Side-chain swaps in a minibinder for a Xanthomonas regulator

The target is a transcriptional regulator of a viral defense system from Xanthomonas, possibly just one domain of it.

Target sequence: MGTLNLNRALRELAKQGGWAVSEATLRLMLGQTANTFRVQMKRATQAGDVQRLAPGLYQNPFLPPPAWALERLAARLRPDDFFYVSLESALSEYGRISQLPTRLTLVTTGSPYVFETPLGVIEFNRGKRSFAELQPRLTFVPERKIYVASEALALEDLNLAGRNLDLVLPEEED

Starting binder, 79 residues: MSEEIKEFKVEEVDSPEEALEKMEKTVKENPDRSSIFFILDGPEGEPLGQVLVPPNSAQESLENKVKGVKVGRVRFKAY

Folding the sequences together gives this model.
Amino acid sequence: MGTLNLNRALRELAKQGGWAVSEATLRLMLGQTANTFRVQMKRATQAGDVQRLAPGLYQNPFLPPPAWALERLAARLRPDDFFYVSLESALSEYGRISQLPTRLTLVTTGSPYVFETPLGVIEFNRGKRSFAELQPRLTFVPERKIYVASEALALEDLNLAGRNLDLVLPEEED
Amino acid sequence: MSEEIKEFKVEEVDSPEEALEKMEKTVKENPDRSSIFFILDGPEGEPLGQVLVPPNSAQESLENKVKGVKVGRVRFKAY
């Protein structure tokens, strides 16, 4: 009976585009206390019926994740902070790093943190530049609804982080 | 620190057209500031994306940034 109610809630959310769903929403739909809900979800994740993406956030088994799901997850994890793609992730997009990045690297106005998720690692690095400086150095990518640092900004951010500079391919000169 | 962040009332709207109207009004009322809009969508009003709007942005640019959003809820911060 409880598993049937969970699946019904998840299918309804899937119809509405909910590929990742919160504990708060599911608990409200199911009429469950936090304790009852978390026991249910622990059993469901151990059985492989759902996957926990982050504290209080679950992947909906009835709707595949969207394109760029890791970036969408980052926005979900930091809903109140501005961030942009930079560092290794941005440099890889420009072809300046031949090694495939192992994580999504972001610079944020919020606190730094590394989220290890089943979809990948999301690394938030604290940036201190003003938005006036950032505006002309960021590119909005409409299909992703996210900002990506210019190549120069991404390199500056990497240099400030003090890492992987040896992986950056030199600019070509004739 | 650089800019002082001014966070104004968060407004949630239930249509993309109303969201665009609110964003355009906000930009017009703050012409010399950068604005950040947090676009919310989906069944939980979850964050979909972020929009940084430079001063005096063209309206066409705003429409392209909200294209495809069904619910059109936004939160606003001005800087």

The site includes the target's loop from P79 to F82, strand residues F140, K145 and Y147, and helical residues T25, R76, F131 and Q135. All structures and binding outcomes here are computed, not measured. Each mutant is compared with the baseline, the best design so far, and swaps always refer to binder residues.

1. How does L52->V/K67->Y/Y79->F affect binding strength? Predicted strength falls sharply, and the baseline stays. L52, on strand 3, normally nestles among target F82, F131, Q135 and Y147, while Y79 rests against target F131 and K67 makes no lasting contact. The shorter valine may underfill this largely aromatic patch, but the mutant cannot be placed reliably, so its contacts are unknown.

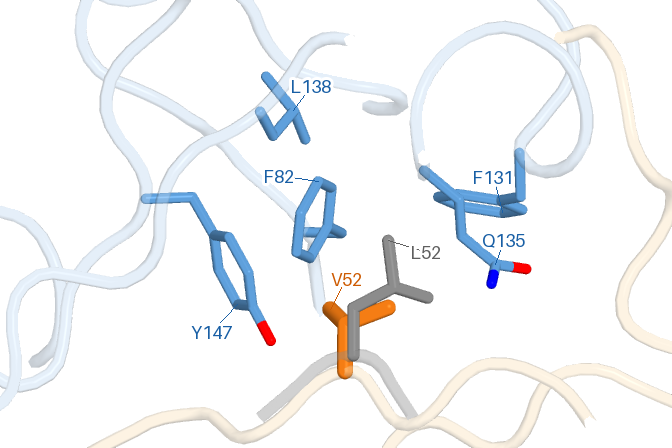
L52->V is overlaid on the baseline pose near target F82, F131 and Y147, with the old side chain gray, the new one orange and target residues blue. Here and below, any dashes link polar atoms that lie close in one sampled model; the text counts only contacts that most of the models share.

2. Is I36->N/E44->K/K65->E a favourable change? No, it is predicted to be highly unfavourable, with no dependable pose. The binder's loop residue E44 forms a salt bridge with target R76 and hydrogen bonds with target S22 and T25, so lysine there could bring repulsion. The other swaps put an amide where I36 meets target F82 and F131, and reverse the charge beside target F140. Any of these could contribute.

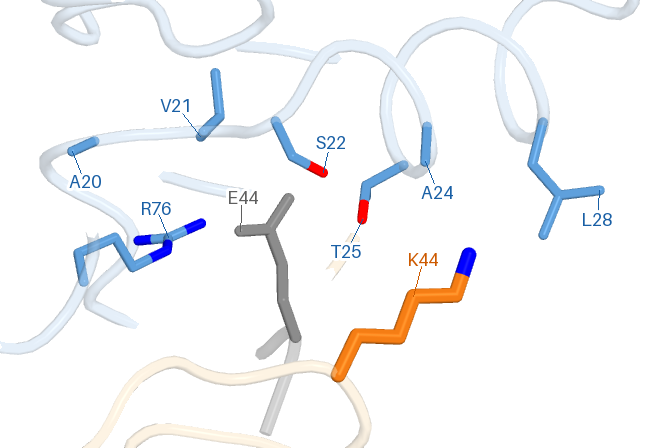
E44->K is overlaid on the baseline pose near target S22, T25 and R76.

3. Does E3->I/L52->F/K65->V make the binder stick better? No, predicted binding is worse. F52 keeps leucine's partners and its backbone hydrogen bond to target Y147, so the extra bulk brings no new ones. V65, on helix 2, only grazes target F140, and I3 loses a faint contact near target F131. Reduced coverage of F140 may be part of the cost.

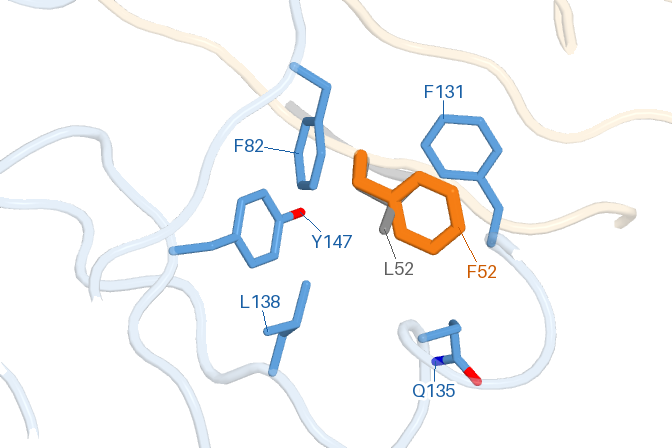
L52->F is shown with target F82, F131, Q135 and Y147.

4. Would Q50->L/R75->N bind less well than the baseline? Yes, far less well in the prediction, which finds no convincing pose. Q50, on strand 3, hydrogen bonds to the backbone of target D81 and F83, something a leucine side chain cannot do. R75, on strand 4, bonds to the backbone of target P79 and pairs with target D80, whereas asparagine is short and uncharged. Both swaps plausibly remove polar anchors.

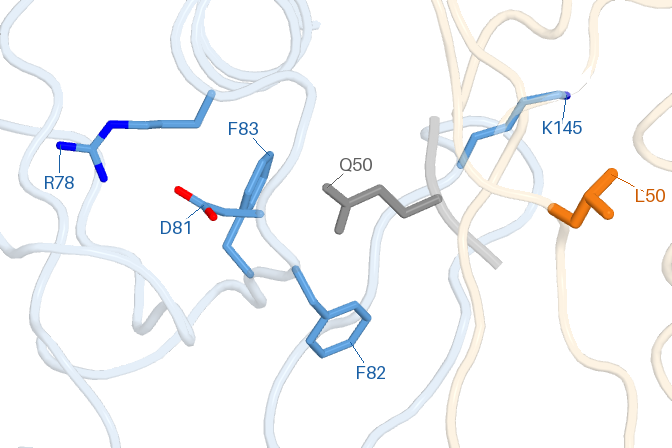
Q50->L is overlaid on the baseline pose near target D81, F82 and F83.

5. Is P54->F/R75->H/Y79->K enhancing, neutral or detrimental for affinity? It is predicted to be strongly detrimental, and its placement is uncertain. Histidine lacks arginine's reach and dependable charge for target D80. Lysine removes a ring from beside target F131, and phenylalanine replaces a compact loop proline against target Q135. These possible costs cannot be separated.

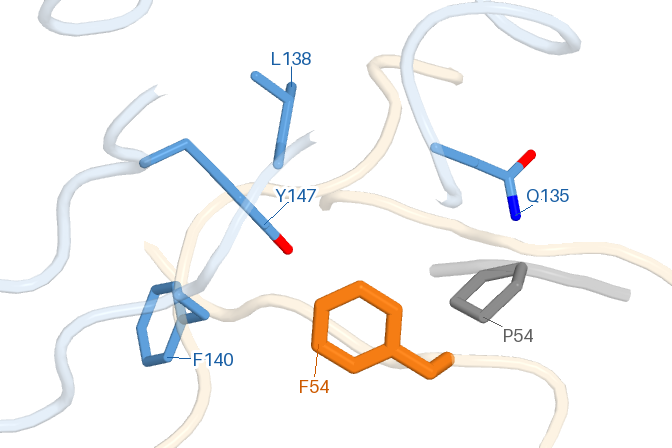
P54->F is overlaid on the baseline pose near target Q135, F140 and Y147.

6. Does K65->H/K67->R raise binding? It does in the prediction, and this mutant becomes the baseline. H65 still lies against target F140 and adds a hydrogen bond to target Y147, so a ring with polar nitrogens appears to suit this spot. Loop position 67, previously unengaged, now bonds through its backbone to target K145. The binder's E3 also gains contact with target F131, including a hydrogen bond to its backbone. Neither swap can take sole credit.

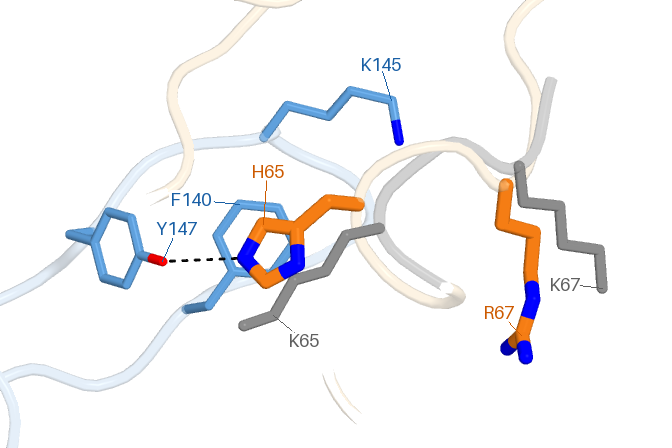
K65->H/K67->R is shown with target F140, K145 and Y147.

7. What is the impact of Q50->M/H65->M on binding strength? Predicted strength drops steeply, and no trustworthy pose emerges. Methionine is roughly as long as glutamine but cannot donate side-chain hydrogen bonds to the backbone of target D81 and F83. It is also a poor substitute for histidine's bond to target Y147. Greasy bulk seems insufficient at one or both positions.

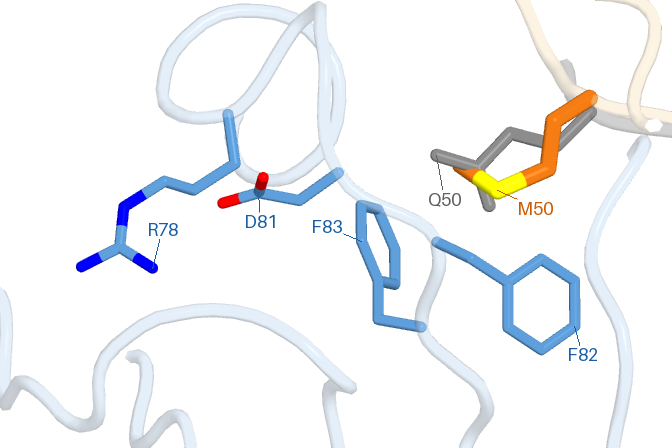
Q50->M is shown with target D81, F82 and F83.

8. Is S34->V/I36->S/E44->I favourable for binding? No, it is predicted to be very unfavourable. V34, on strand 2, gains contact with target F131 and Q135, but S36 lets go of target F82 and F131. I44 forfeits the bonds to target S22, T25 and R76, and the binder's neighbouring P43 loses its contacts. Binder E46 picks up a salt bridge to target R76, yet the losses apparently outweigh the gains.

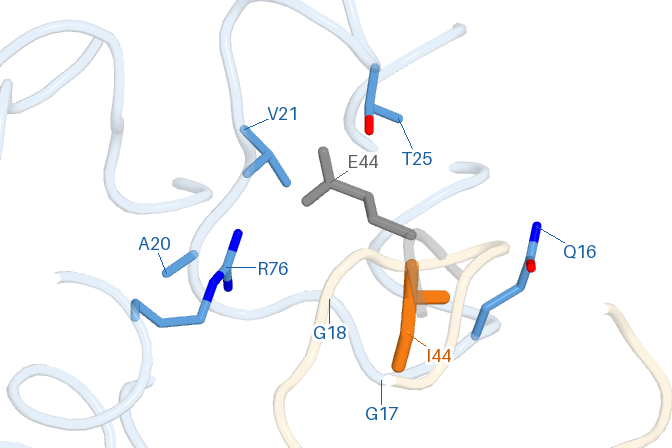
E44->I is shown with target Q16, G18, T25 and R76.

9. Does G49->D/Q50->Y/K77->V improve binding? No, predicted binding is much worse, without a reliable pose. G49 and K77 only brush target K145 and D80, respectively. Tyrosine can form hydrogen bonds, but its rigid ring probably cannot reproduce glutamine's fit against the target loop. Adding a charged side chain at position 49 may also disturb strand 3.

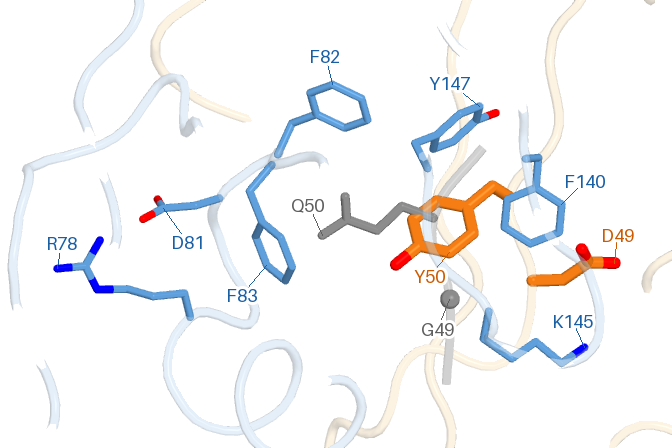
G49->D/Q50->Y is shown with target D81, F82, F83 and K145.

10. Would I36->R/F38->R/K77->R bind less well than the baseline? Yes, it is expected to. R38, on strand 2, gains a salt bridge to target D80 and a bond to the backbone of target P79. However, R36 only skims target F82 and F131, R77 has no lasting partner, and the binder's Q50 loses target F83. Although binder I5 gains contact with target F131, the added charge pairing does not seem to repay the lost packing.

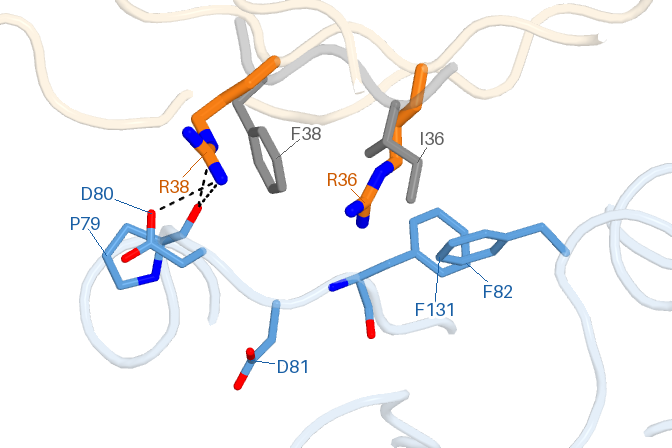
I36->R/F38->R is shown with target P79, D80, F82 and F131.

11. How would you classify E3->M/L52->F/K77->Q: enhancing, neutral or detrimental? It is computed to be detrimental. M3 gives up the contacts with target S130 and F131, including the hydrogen bond. F52 again keeps leucine's partners, and Q77 stays at the fringe of target D80. The clearest loss is at position 3, though phenylalanine appears in mutant 3 too and could carry a cost that the contacts miss.

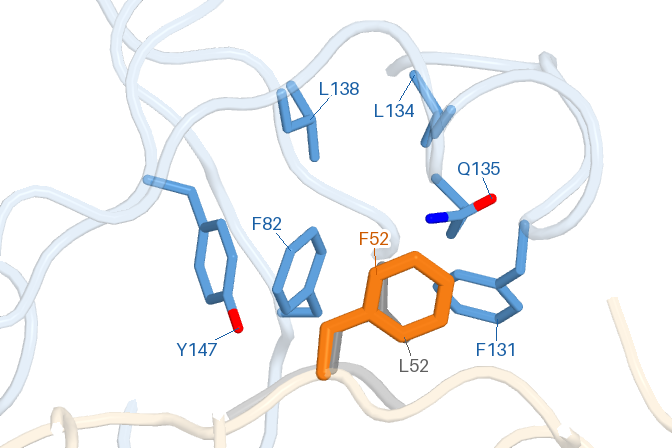
L52->F is shown with target F82, F131, L134 and Y147.

12. Does E3->A/E44->Q/P47->I raise binding? It doesn't; predicted binding is far lower. Q44 still touches target V21 and T25 but loses its hydrogen bonds and the salt bridge to target R76. I47 keeps target A75 and P79 while also losing R76, as does the binder's E46. A3 disengages too. Retreat from target R76 is a likely contributor.

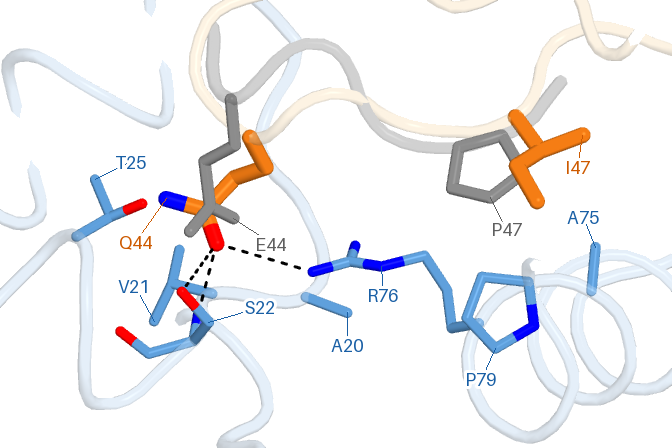
E44->Q/P47->I is shown with target T25, A75, R76 and P79.

13. What does V51->A/N64->L/R67->P do to binding strength? Predicted strength rises greatly, and this mutant becomes the baseline, retaining H65. A51, like valine, only brushes target Y147. The backbone hydrogen bond to target K145 passes from position 67 to L64 on helix 2. Elsewhere, binder F8 meets target D80 and binder F37 meets target D81 and F82, while E3 loses its contacts. Since the new side chains show little direct packing, the gain may come from reseating the binder, with proline perhaps stiffening its loop.

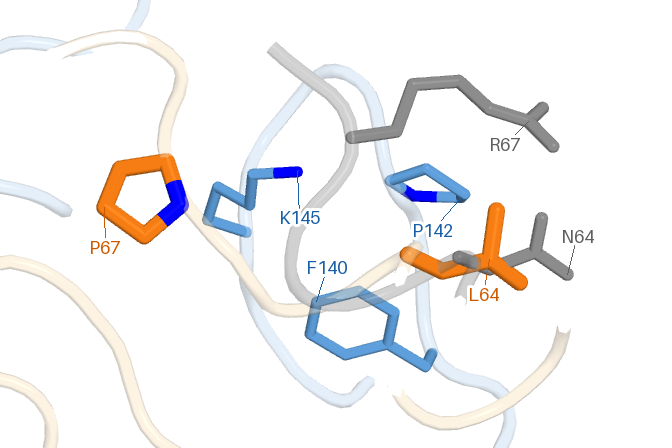
N64->L/R67->P is shown with target F140, P142 and K145.

14. Is S35->L/D41->Y/V69->L a favourable change? No, the prediction is strongly unfavourable and yields no credible pose. S35, on strand 2, lies lightly against target F131 and Q135, while D41 and V69 have no stable target partners. All three swaps add bulk, which could upset the binder's fold or seating, but the contacts do not explain the result.

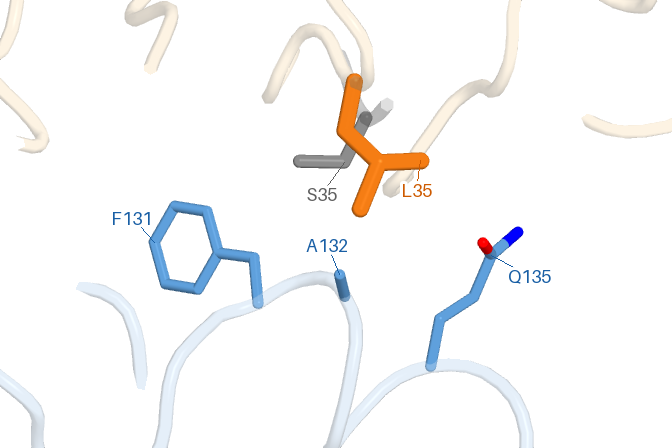
S35->L is shown with target F131, A132 and Q135.

15. Does E44->D/L48->K make the binder stick better? No, predicted binding is far worse, and the pose is uncertain. In this baseline E44 merely rests against target T25, and L48 grazes target R72. Aspartate keeps the charge but shortens the reach, while lysine brings positive charge near an arginine. Either could hurt, though such light contacts hardly account for so large a drop.

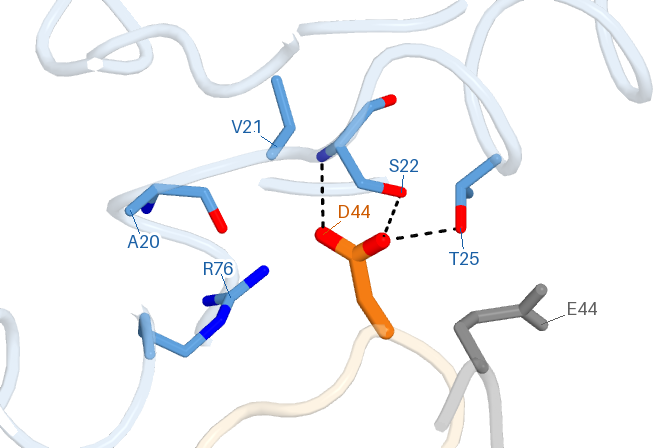
E44->D is shown with target S22, T25 and R76.

The best design is mutant 13, which carries V51->A/N64->L/K65->H/K67->P relative to the start. It is predicted to bind far better than the starting binder, with a confidently modelled interface.

Final sequence: MSEEIKEFKVEEVDSPEEALEKMEKTVKENPDRSSIFFILDGPEGEPLGQALVPPNSAQESLELHVPGVKVGRVRFKAY

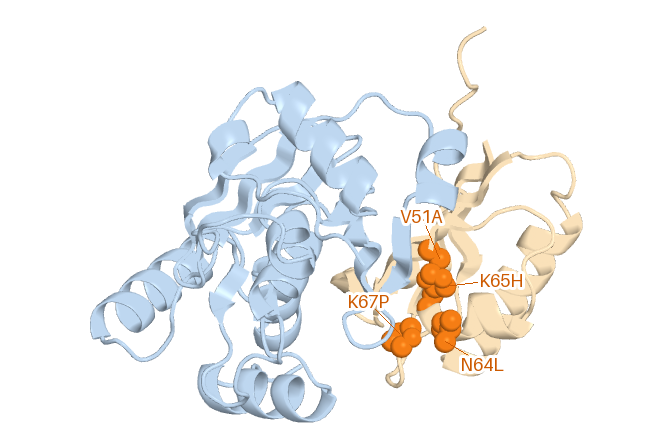
The final complex has the target in pale blue, the binder in pale orange and the side chains that differ from the start as orange spheres.

The predictions favor nonpolar cover for the target's aromatic patch: binder L52 against target F82, F131 and Y147, supported by binder F37 and Y79. At the target loop they favor a glutamine at binder position 50, bonding to the backbone of target D81, and a long cation, binder R75, pairing with target D80. Binder H65 supplies a ring against target F140 and Y147, and the backbones of binder L52, V53 and L64 bond to target Y147, Q135 and K145, respectively. Compact prolines at binder positions 47 and 54 and a glutamate at 44 complete the edges, and A51, L64 and P67 are best kept as a set.

They disfavor replacing binder Q50, R75 or E44, resizing L52, making I36 polar, and putting lysine at 48 near target R72. Every mutant combines swaps, so each of these cautions is an inference, firmest where different replacements at one position all accompany a predicted loss.